Client: How does a nanobody grip a mostly helical site crowded with acidic side chains? My target is a bacterial DUF2132 domain-containing protein.

Target: MEQNSKDPLHGKRLDAILEELVDYYHGFEELGKQINIRCFNENPSINSSLKFLRKTDWARKKVESLYLYVLRQKKKKGLL

Starting nanobody: QVQLVESGGGLVQAGGSLRLSCAASESISSFYRMGWFRQAPGPEREFVATIRISRDRTYYRNSVKGRFTISRDNAKNTVYLQMNNMKPEDTAVYYCAASRGPGGIRVRWFQYWGQGTQVTVSS

Predicted structure:
């Protein structure tokens, strides 16, 4: 869990985060290389991945951390 | 069954242009992603360009970026590949492909394929 007293993802919906990650990596194949979990690598879908992430705190934290990384990369490339 | 039909292939001189078309037998809005692949002599089809249908988001292999443009016309159920400044290394059979899911852009993620159209670039 994030130890920062300010959460940079406060109010950000998990489904929106996942959709943006899937778009950034051009699909679950590349996303699954970043976060090696079964729901990203075996018959992946947005709905099945959300179901798993909502009940699996460690996986959700990895997704949130990757999202913050992607935001930094977009700022470096001028895409934000 | 879904049918994809490519057209527009042929012989072109280096530096020239060709436009490929891929007509689908159903509404292309039913697909998540469509794209173009190509195969020169050798065992594998290589990625050329894709378009995410609902978001009009495109992605290109590096060697064609800036020269090739993928686009679509929903009313005609057709995806296009405009190929400019063509080079001999672009010579290949070009295949249209479609996917209903968000798995990725490798060949294995595409369920529907055209028969291919030959593109030959002479020097």
């Amino acid at each position: 869990m994030e130890q920062n007293s300010k959460d940079p993802l406060h109010g950000k919906r998990l489904d929106a985060i996942l959709e943006e990650l899937v778009d950034y990596y051009h699909g679950f194949e590349e996303l699954g290389k970043q976060i090696n979990i079964r729901c990203f690598n075996e018959n992946p879908s947005i709905n099945s991945s959300l179901k798993f992430l909502r009940k699996t705190d460690w996986a959700r934290k990895k997704v949130e951390s990757l999202y913050l990384y992607v935001l930094r990369q977009k700022k470096k490339k001028g895409l934000l | 069954q879904v049918q994809l039909v490519e057209s527009g292939g042929g012989l072109v001189q280096a530096g020239g242009s060709l436009r490929l078309s891929c007509a689908a037998s159903e509404s292309i809005s039913s697909f998540y992603r469509m794209g173009w692949f190509r195969q020169a002599p050798g065992p594998e089809r290589e990625f050329v360009a894709t378009i995410r249908i609902s978001r009009d988001r495109t992605y290109y292999r590096n060697s064609v970026k800036g020269r090739f443009t993928i686009s679509r016309d929903n009313a005609k159920n057709t995806v296009y590949l405009q190929m400019n400044n063509m080079k001999p290394e672009d010579t290949a059979v070009y295949y249209c492909a479609a996917s209903r899911g968000p798995g990725g852009i490798r060949v294995r993620w595409f369920q529907y394929w055209g028969q291919g159209t030959q593109v030959t670039v002479s020097s």

Consultant: Carboxylates are costly to bury without partners. The starting binder meets target E19 and D23 with CDR2 arginines, and target E29 with R106 and W109 in CDR3. Numbering runs sequentially along each chain. However plausible, all the structures and binding effects here are computed, not measured.

Client: With that design as the reference, what does R52→P/G104→E do in the first round?

Consultant: Predicted affinity falls sharply, and no reliable pose emerges. Proline removes binder R52's salt bridges to target E19 and D23, while glutamate adds negative charge where G104 grazes target H26 and G27. Either could be responsible.

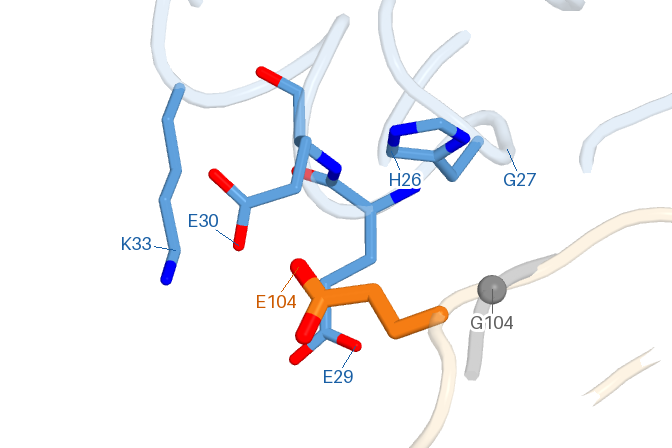
G104→E overlaid on the earlier pose near target H26, G27 and E29, with the old side chain gray, the new orange and the target blue. Dashes in these pictures mark polar contacts in a single prediction; the description keeps to bonds found in a majority of the models.

Client: And G103→K, in CDR3?

Consultant: It is predicted to improve binding and becomes the reference. Lysine keeps glycine's backbone hydrogen bonds to target F28 and E29 and adds packing against target P44. Its charge may also suit the acidic surroundings.

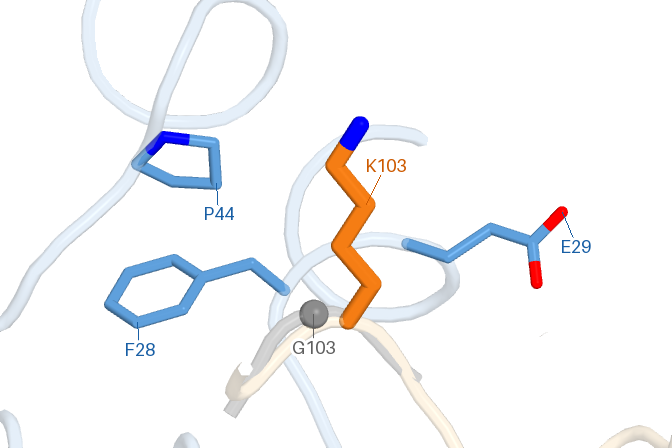
G103→K with target F28, E29 and P44.

Client: What about R55→A/K103→I?

Consultant: It comes out far behind in the prediction, with no dependable pose. Alanine cannot reproduce binder R55's salt bridges to target E19 and D23, and isoleucine puts an uncharged, branched group in lysine's place. Their effects cannot be separated.

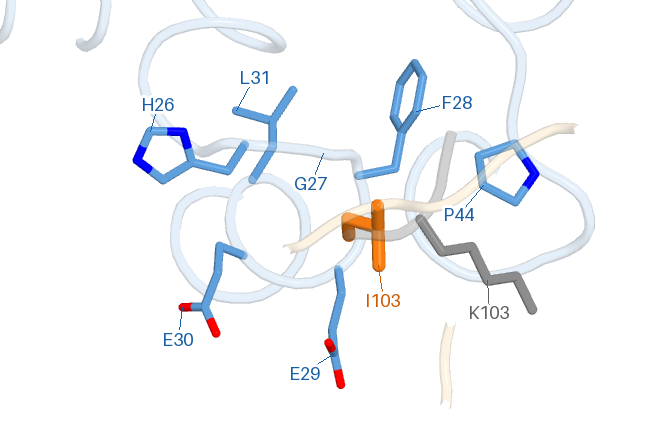
K103→I overlaid on the earlier pose, near target F28, E29 and P44.

Client: R55→V alone?

Consultant: That is a poorer predicted binder. The CDR2 arginine lies against target E19 and pairs with both E19 and D23, whereas valine makes no lasting contact. Reach and charge probably both matter.

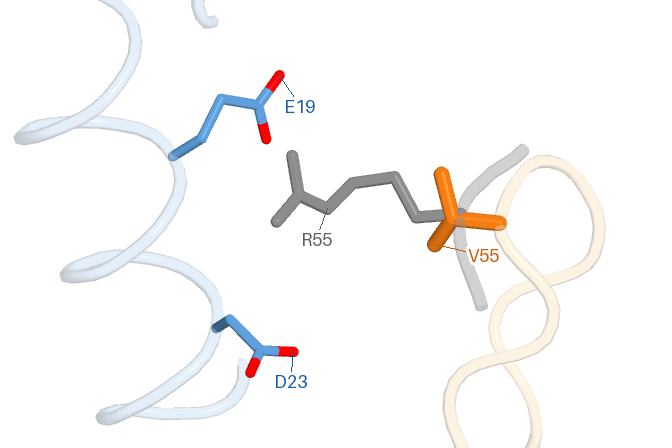
R55→V with target E19 and D23.

Client: How does K103→S fare?

Consultant: The modelled interface deteriorates badly, leaving the pose uncertain. Serine lacks lysine's charge and presumably its reach to target P44. Yet glycine holds a pose without either, perhaps through its backbone flexibility.

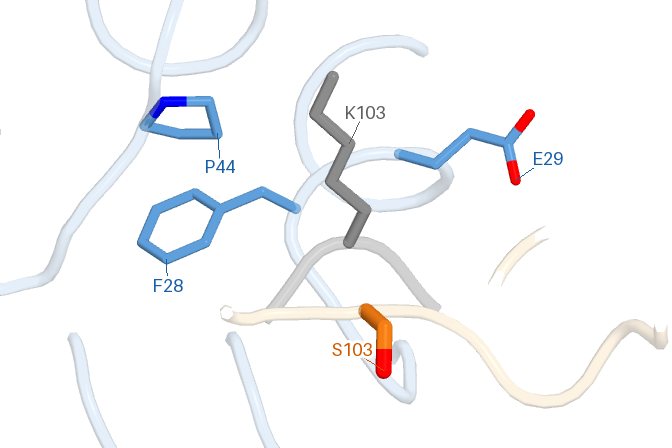
K103→S overlaid on the earlier pose, beside target F28, E29 and P44.

Client: And R55→S/R108→Y?

Consultant: The pair is predicted to impair binding. Serine loses steady contact with the target, and in CDR3 tyrosine trades R108's salt bridge to target E29 for a hydrogen bond. Both remove a charged partner from the acids.

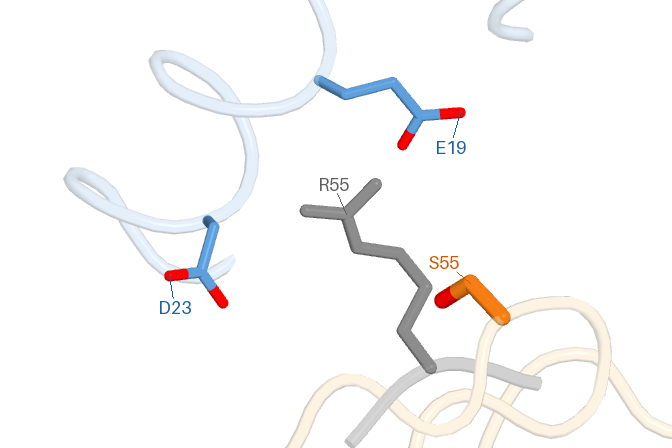
R55→S with target E19 and D23.

Client: What happens with R52→Y?

Consultant: Predicted affinity falls. Salt bridges to target E19 and D23 give way to glancing contact with D23 and H26. Binder R55 also stops packing against E19, suggesting that R52 helps position it.

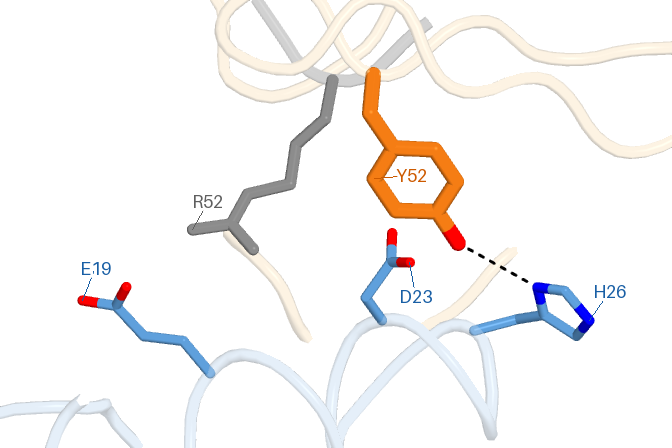
R52→Y with target E19, D23 and H26.

Client: And K103→D?

Consultant: It is a much poorer predicted binder, without a trustworthy pose. A short acid replaces the lysine that rests on target P44. Repulsion from target E29 is plausible, though neutral serine also loses the pose.

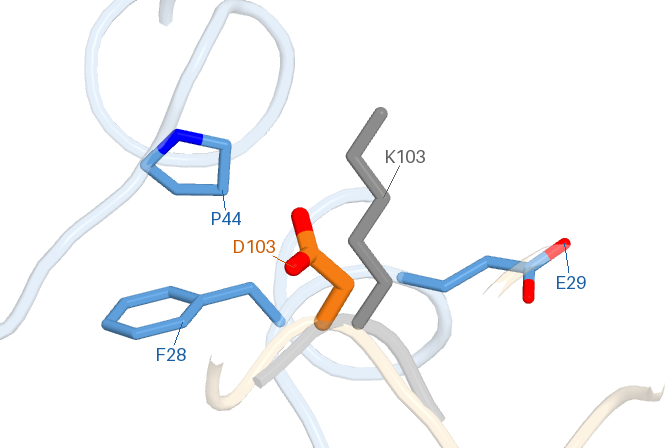
K103→D overlaid on the earlier pose, beside target F28, E29 and P44.

Client: What does G101→S/R106→K do?

Consultant: It comes out ahead in the prediction, so both substitutions enter the reference. Binder position 101 has no steady target contact either way. K106, like arginine, pairs with target E29 while lying near the like-charged target K33. These contacts explain neither the gain nor which substitution supplies it.

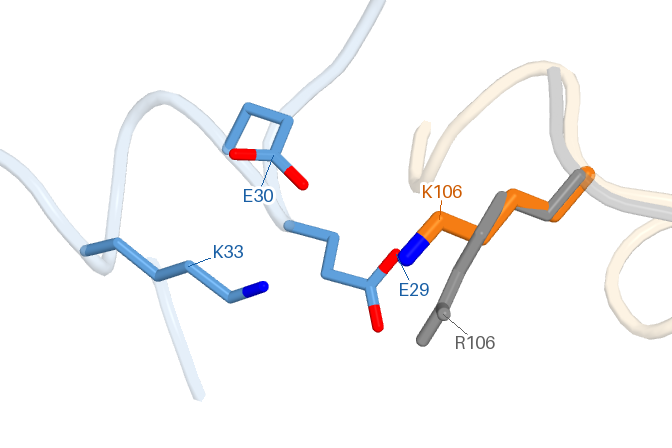
R106→K with target E29, E30 and K33.

Client: How about R55→Q/Y59→F?

Consultant: The modelled interface deteriorates. Glutamine only brushes target E19, giving up the salt bridges, while phenylalanine packs against target H26 as tyrosine does. That points toward position 55, though the missing hydroxyl could contribute.

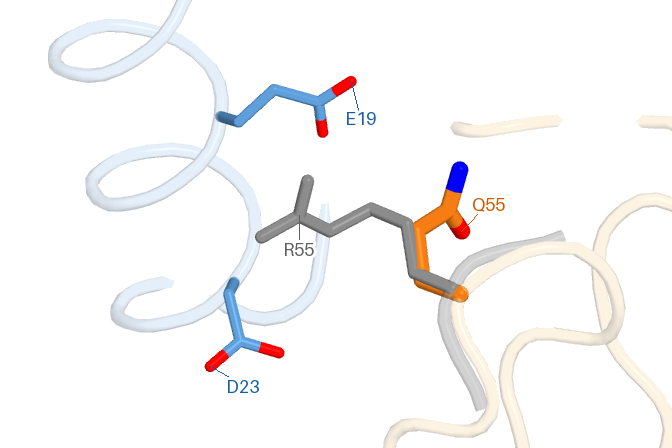
R55→Q with target E19 and D23.

Client: And Y59→M/K106→R?

Consultant: Predicted affinity falls steeply, for reasons the contacts do not reveal. Methionine still lies against target H26, and the restored arginine still pairs with target E29 near K33. Losing the aromatic ring might matter, but neither substitution is isolated.

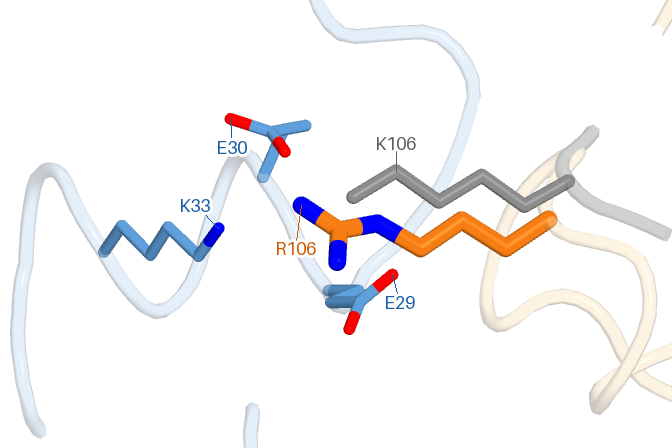
K106→R with target E29, E30 and K33.

Client: What of R52→N/K103→W?

Consultant: It is predicted to impair binding severely, and no convincing pose remains. Asparagine cannot form R52's salt bridges to target E19 and D23, and tryptophan may crowd the target loop around P44. Either might unsettle the complex.

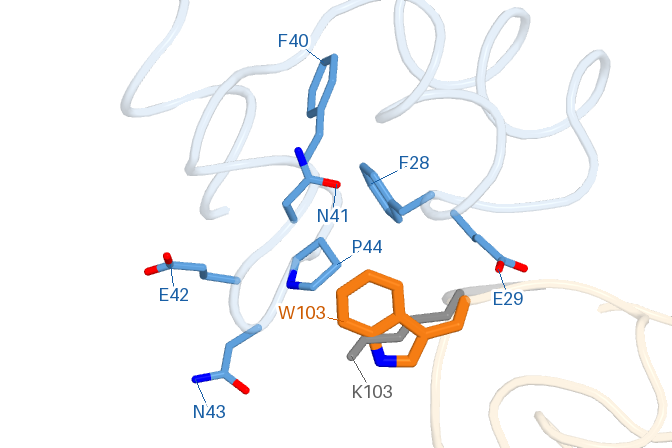
K103→W overlaid on the earlier pose, near target F28, E29 and residues F40 through P44.

Client: Y59→Q/W109→H?

Consultant: This comes out behind in the prediction. Glutamine keeps the packing on target H26 and adds a hydrogen bond, while histidine retains tryptophan's hydrogen bond and packing with target E29. Both side chains are smaller, so they may bury less surface.

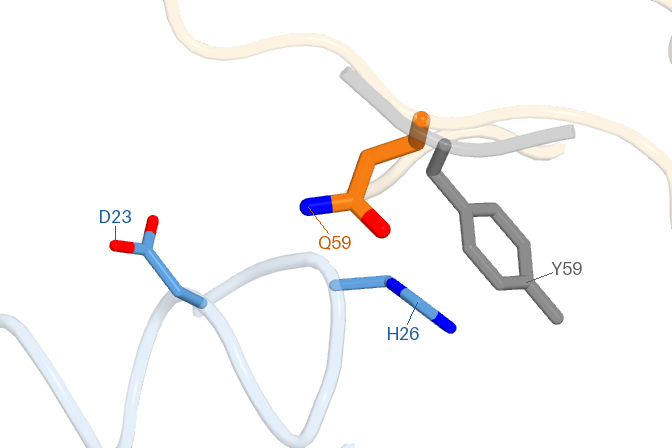
Y59→Q with target D23 and H26.

Client: And P102→G/R108→K?

Consultant: Predicted affinity drops. Glycine keeps the backbone hydrogen bond to target F28 but loses proline's packing against F28 and P44, and may loosen CDR3. Lysine preserves the salt bridge to target E29, making proline's loss the likelier, though unproven, cause.

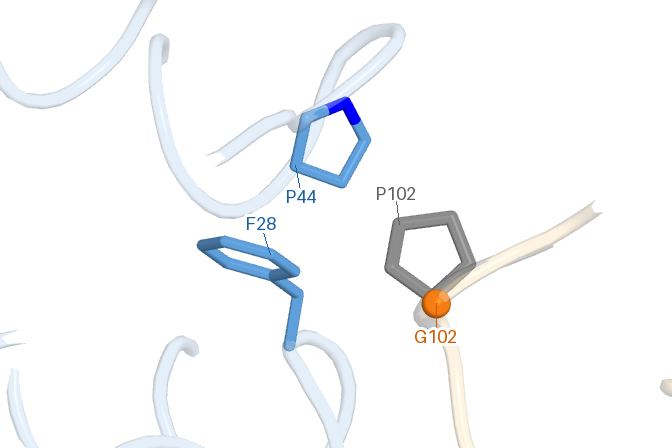
P102→G with target F28 and P44.

Client: What about Y32→F, in CDR1?

Consultant: The modelled interface improves, and this becomes the reference. Both rings make only marginal contact with target V22. Shedding a hydroxyl may suit that nonpolar neighbour, but the contacts show no clear cause.

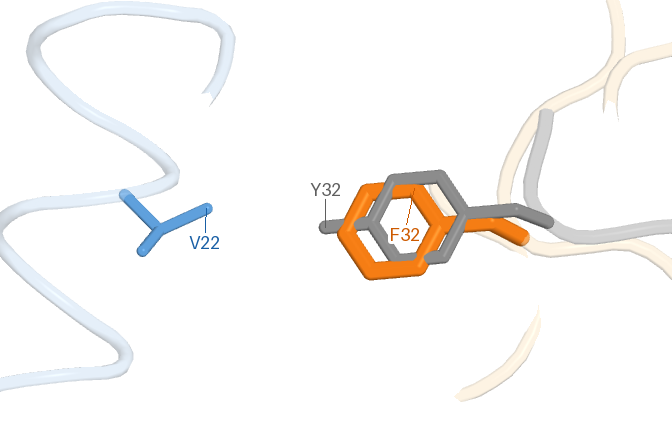
Y32→F with target V22.

Client: How does R55→G/R108→K fare?

Consultant: It is a far poorer predicted binder. In this reference, binder R55 packs against target E19 and D23 and pairs with E20 and D23; glycine keeps none of that. K108 still pairs with target E29, so suspicion falls mainly on position 55.

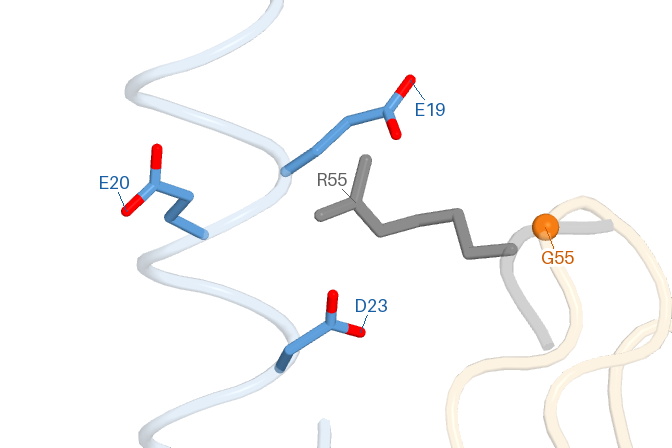
R55→G with target E19, E20 and D23.

Client: And I105→S?

Consultant: That is predicted to impair binding. The CDR3 isoleucine packs against target H26, which serine scarcely reaches. The ring seems to favor a substantial nonpolar partner here.

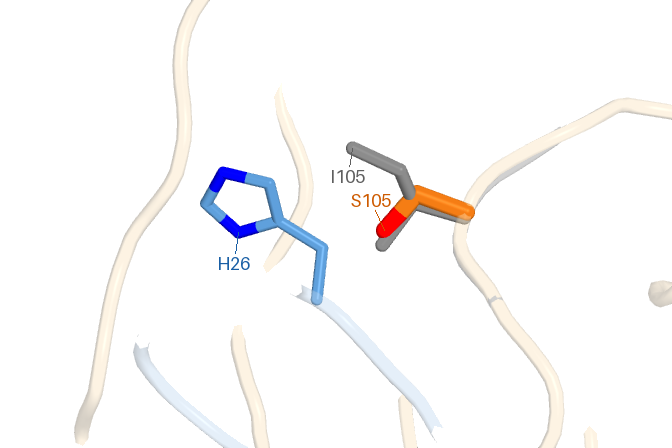
I105→S with target H26.

Client: What does R33→K do?

Consultant: It comes out behind in the prediction. The CDR1 arginine lightly touches target H26 and G27, while lysine makes no steady contact. Charge is conserved, so arginine's reach or shape may be what counts.

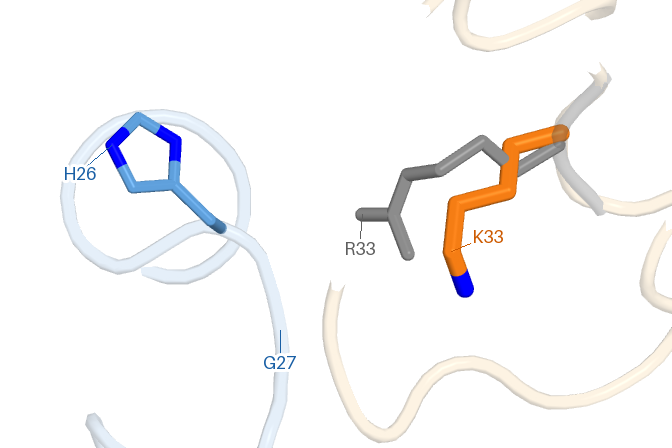
R33→K with target H26 and G27.

Client: Which design is best overall?

Consultant: The one carrying Y32→F/G101→S/G103→K/R106→K. It comes out far ahead of the start in the prediction, with a confidently modelled interface.

Final nanobody: QVQLVESGGGLVQAGGSLRLSCAASESISSFFRMGWFRQAPGPEREFVATIRISRDRTYYRNSVKGRFTISRDNAKNTVYLQMNNMKPEDTAVYYCAASRSPKGIKVRWFQYWGQGTQVTVSS

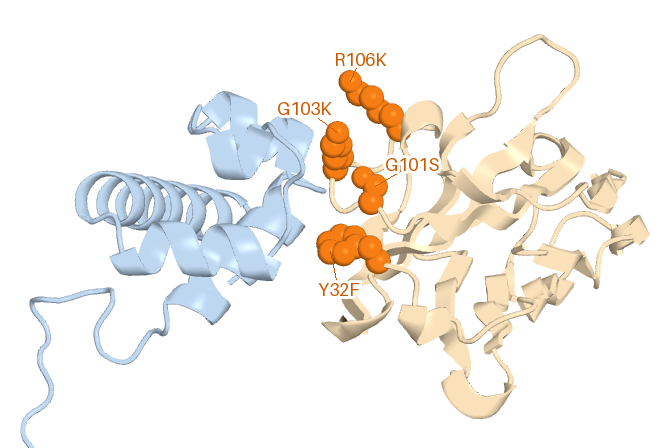
The final complex, with the target pale blue, the binder pale orange and side chains that differ from the start as orange spheres.

Client: So what does this target want from a binder?

Consultant: The predictions favor long, positive side chains facing two acidic patches. Binder R52, R55 and R57 cover target E19, E20 and D23, though R57 is never varied. Binder K106 and R108 pair with target E29, which W109 packs against and hydrogen bonds to.

Around those charges, they favor close packing: Y59 and I105 against target H26, P102 against target F28 and P44, and K103 against P44, with the backbones of 102 and 103 hydrogen bonded to the target. At the edge, they prefer F32 and R33 in the binder.

They disfavor neutral replacements at 52 or 55, serine or aspartate at 103, and serine at 105. Keeping a charge or adding a hydrogen bond does not by itself secure a better predicted binder.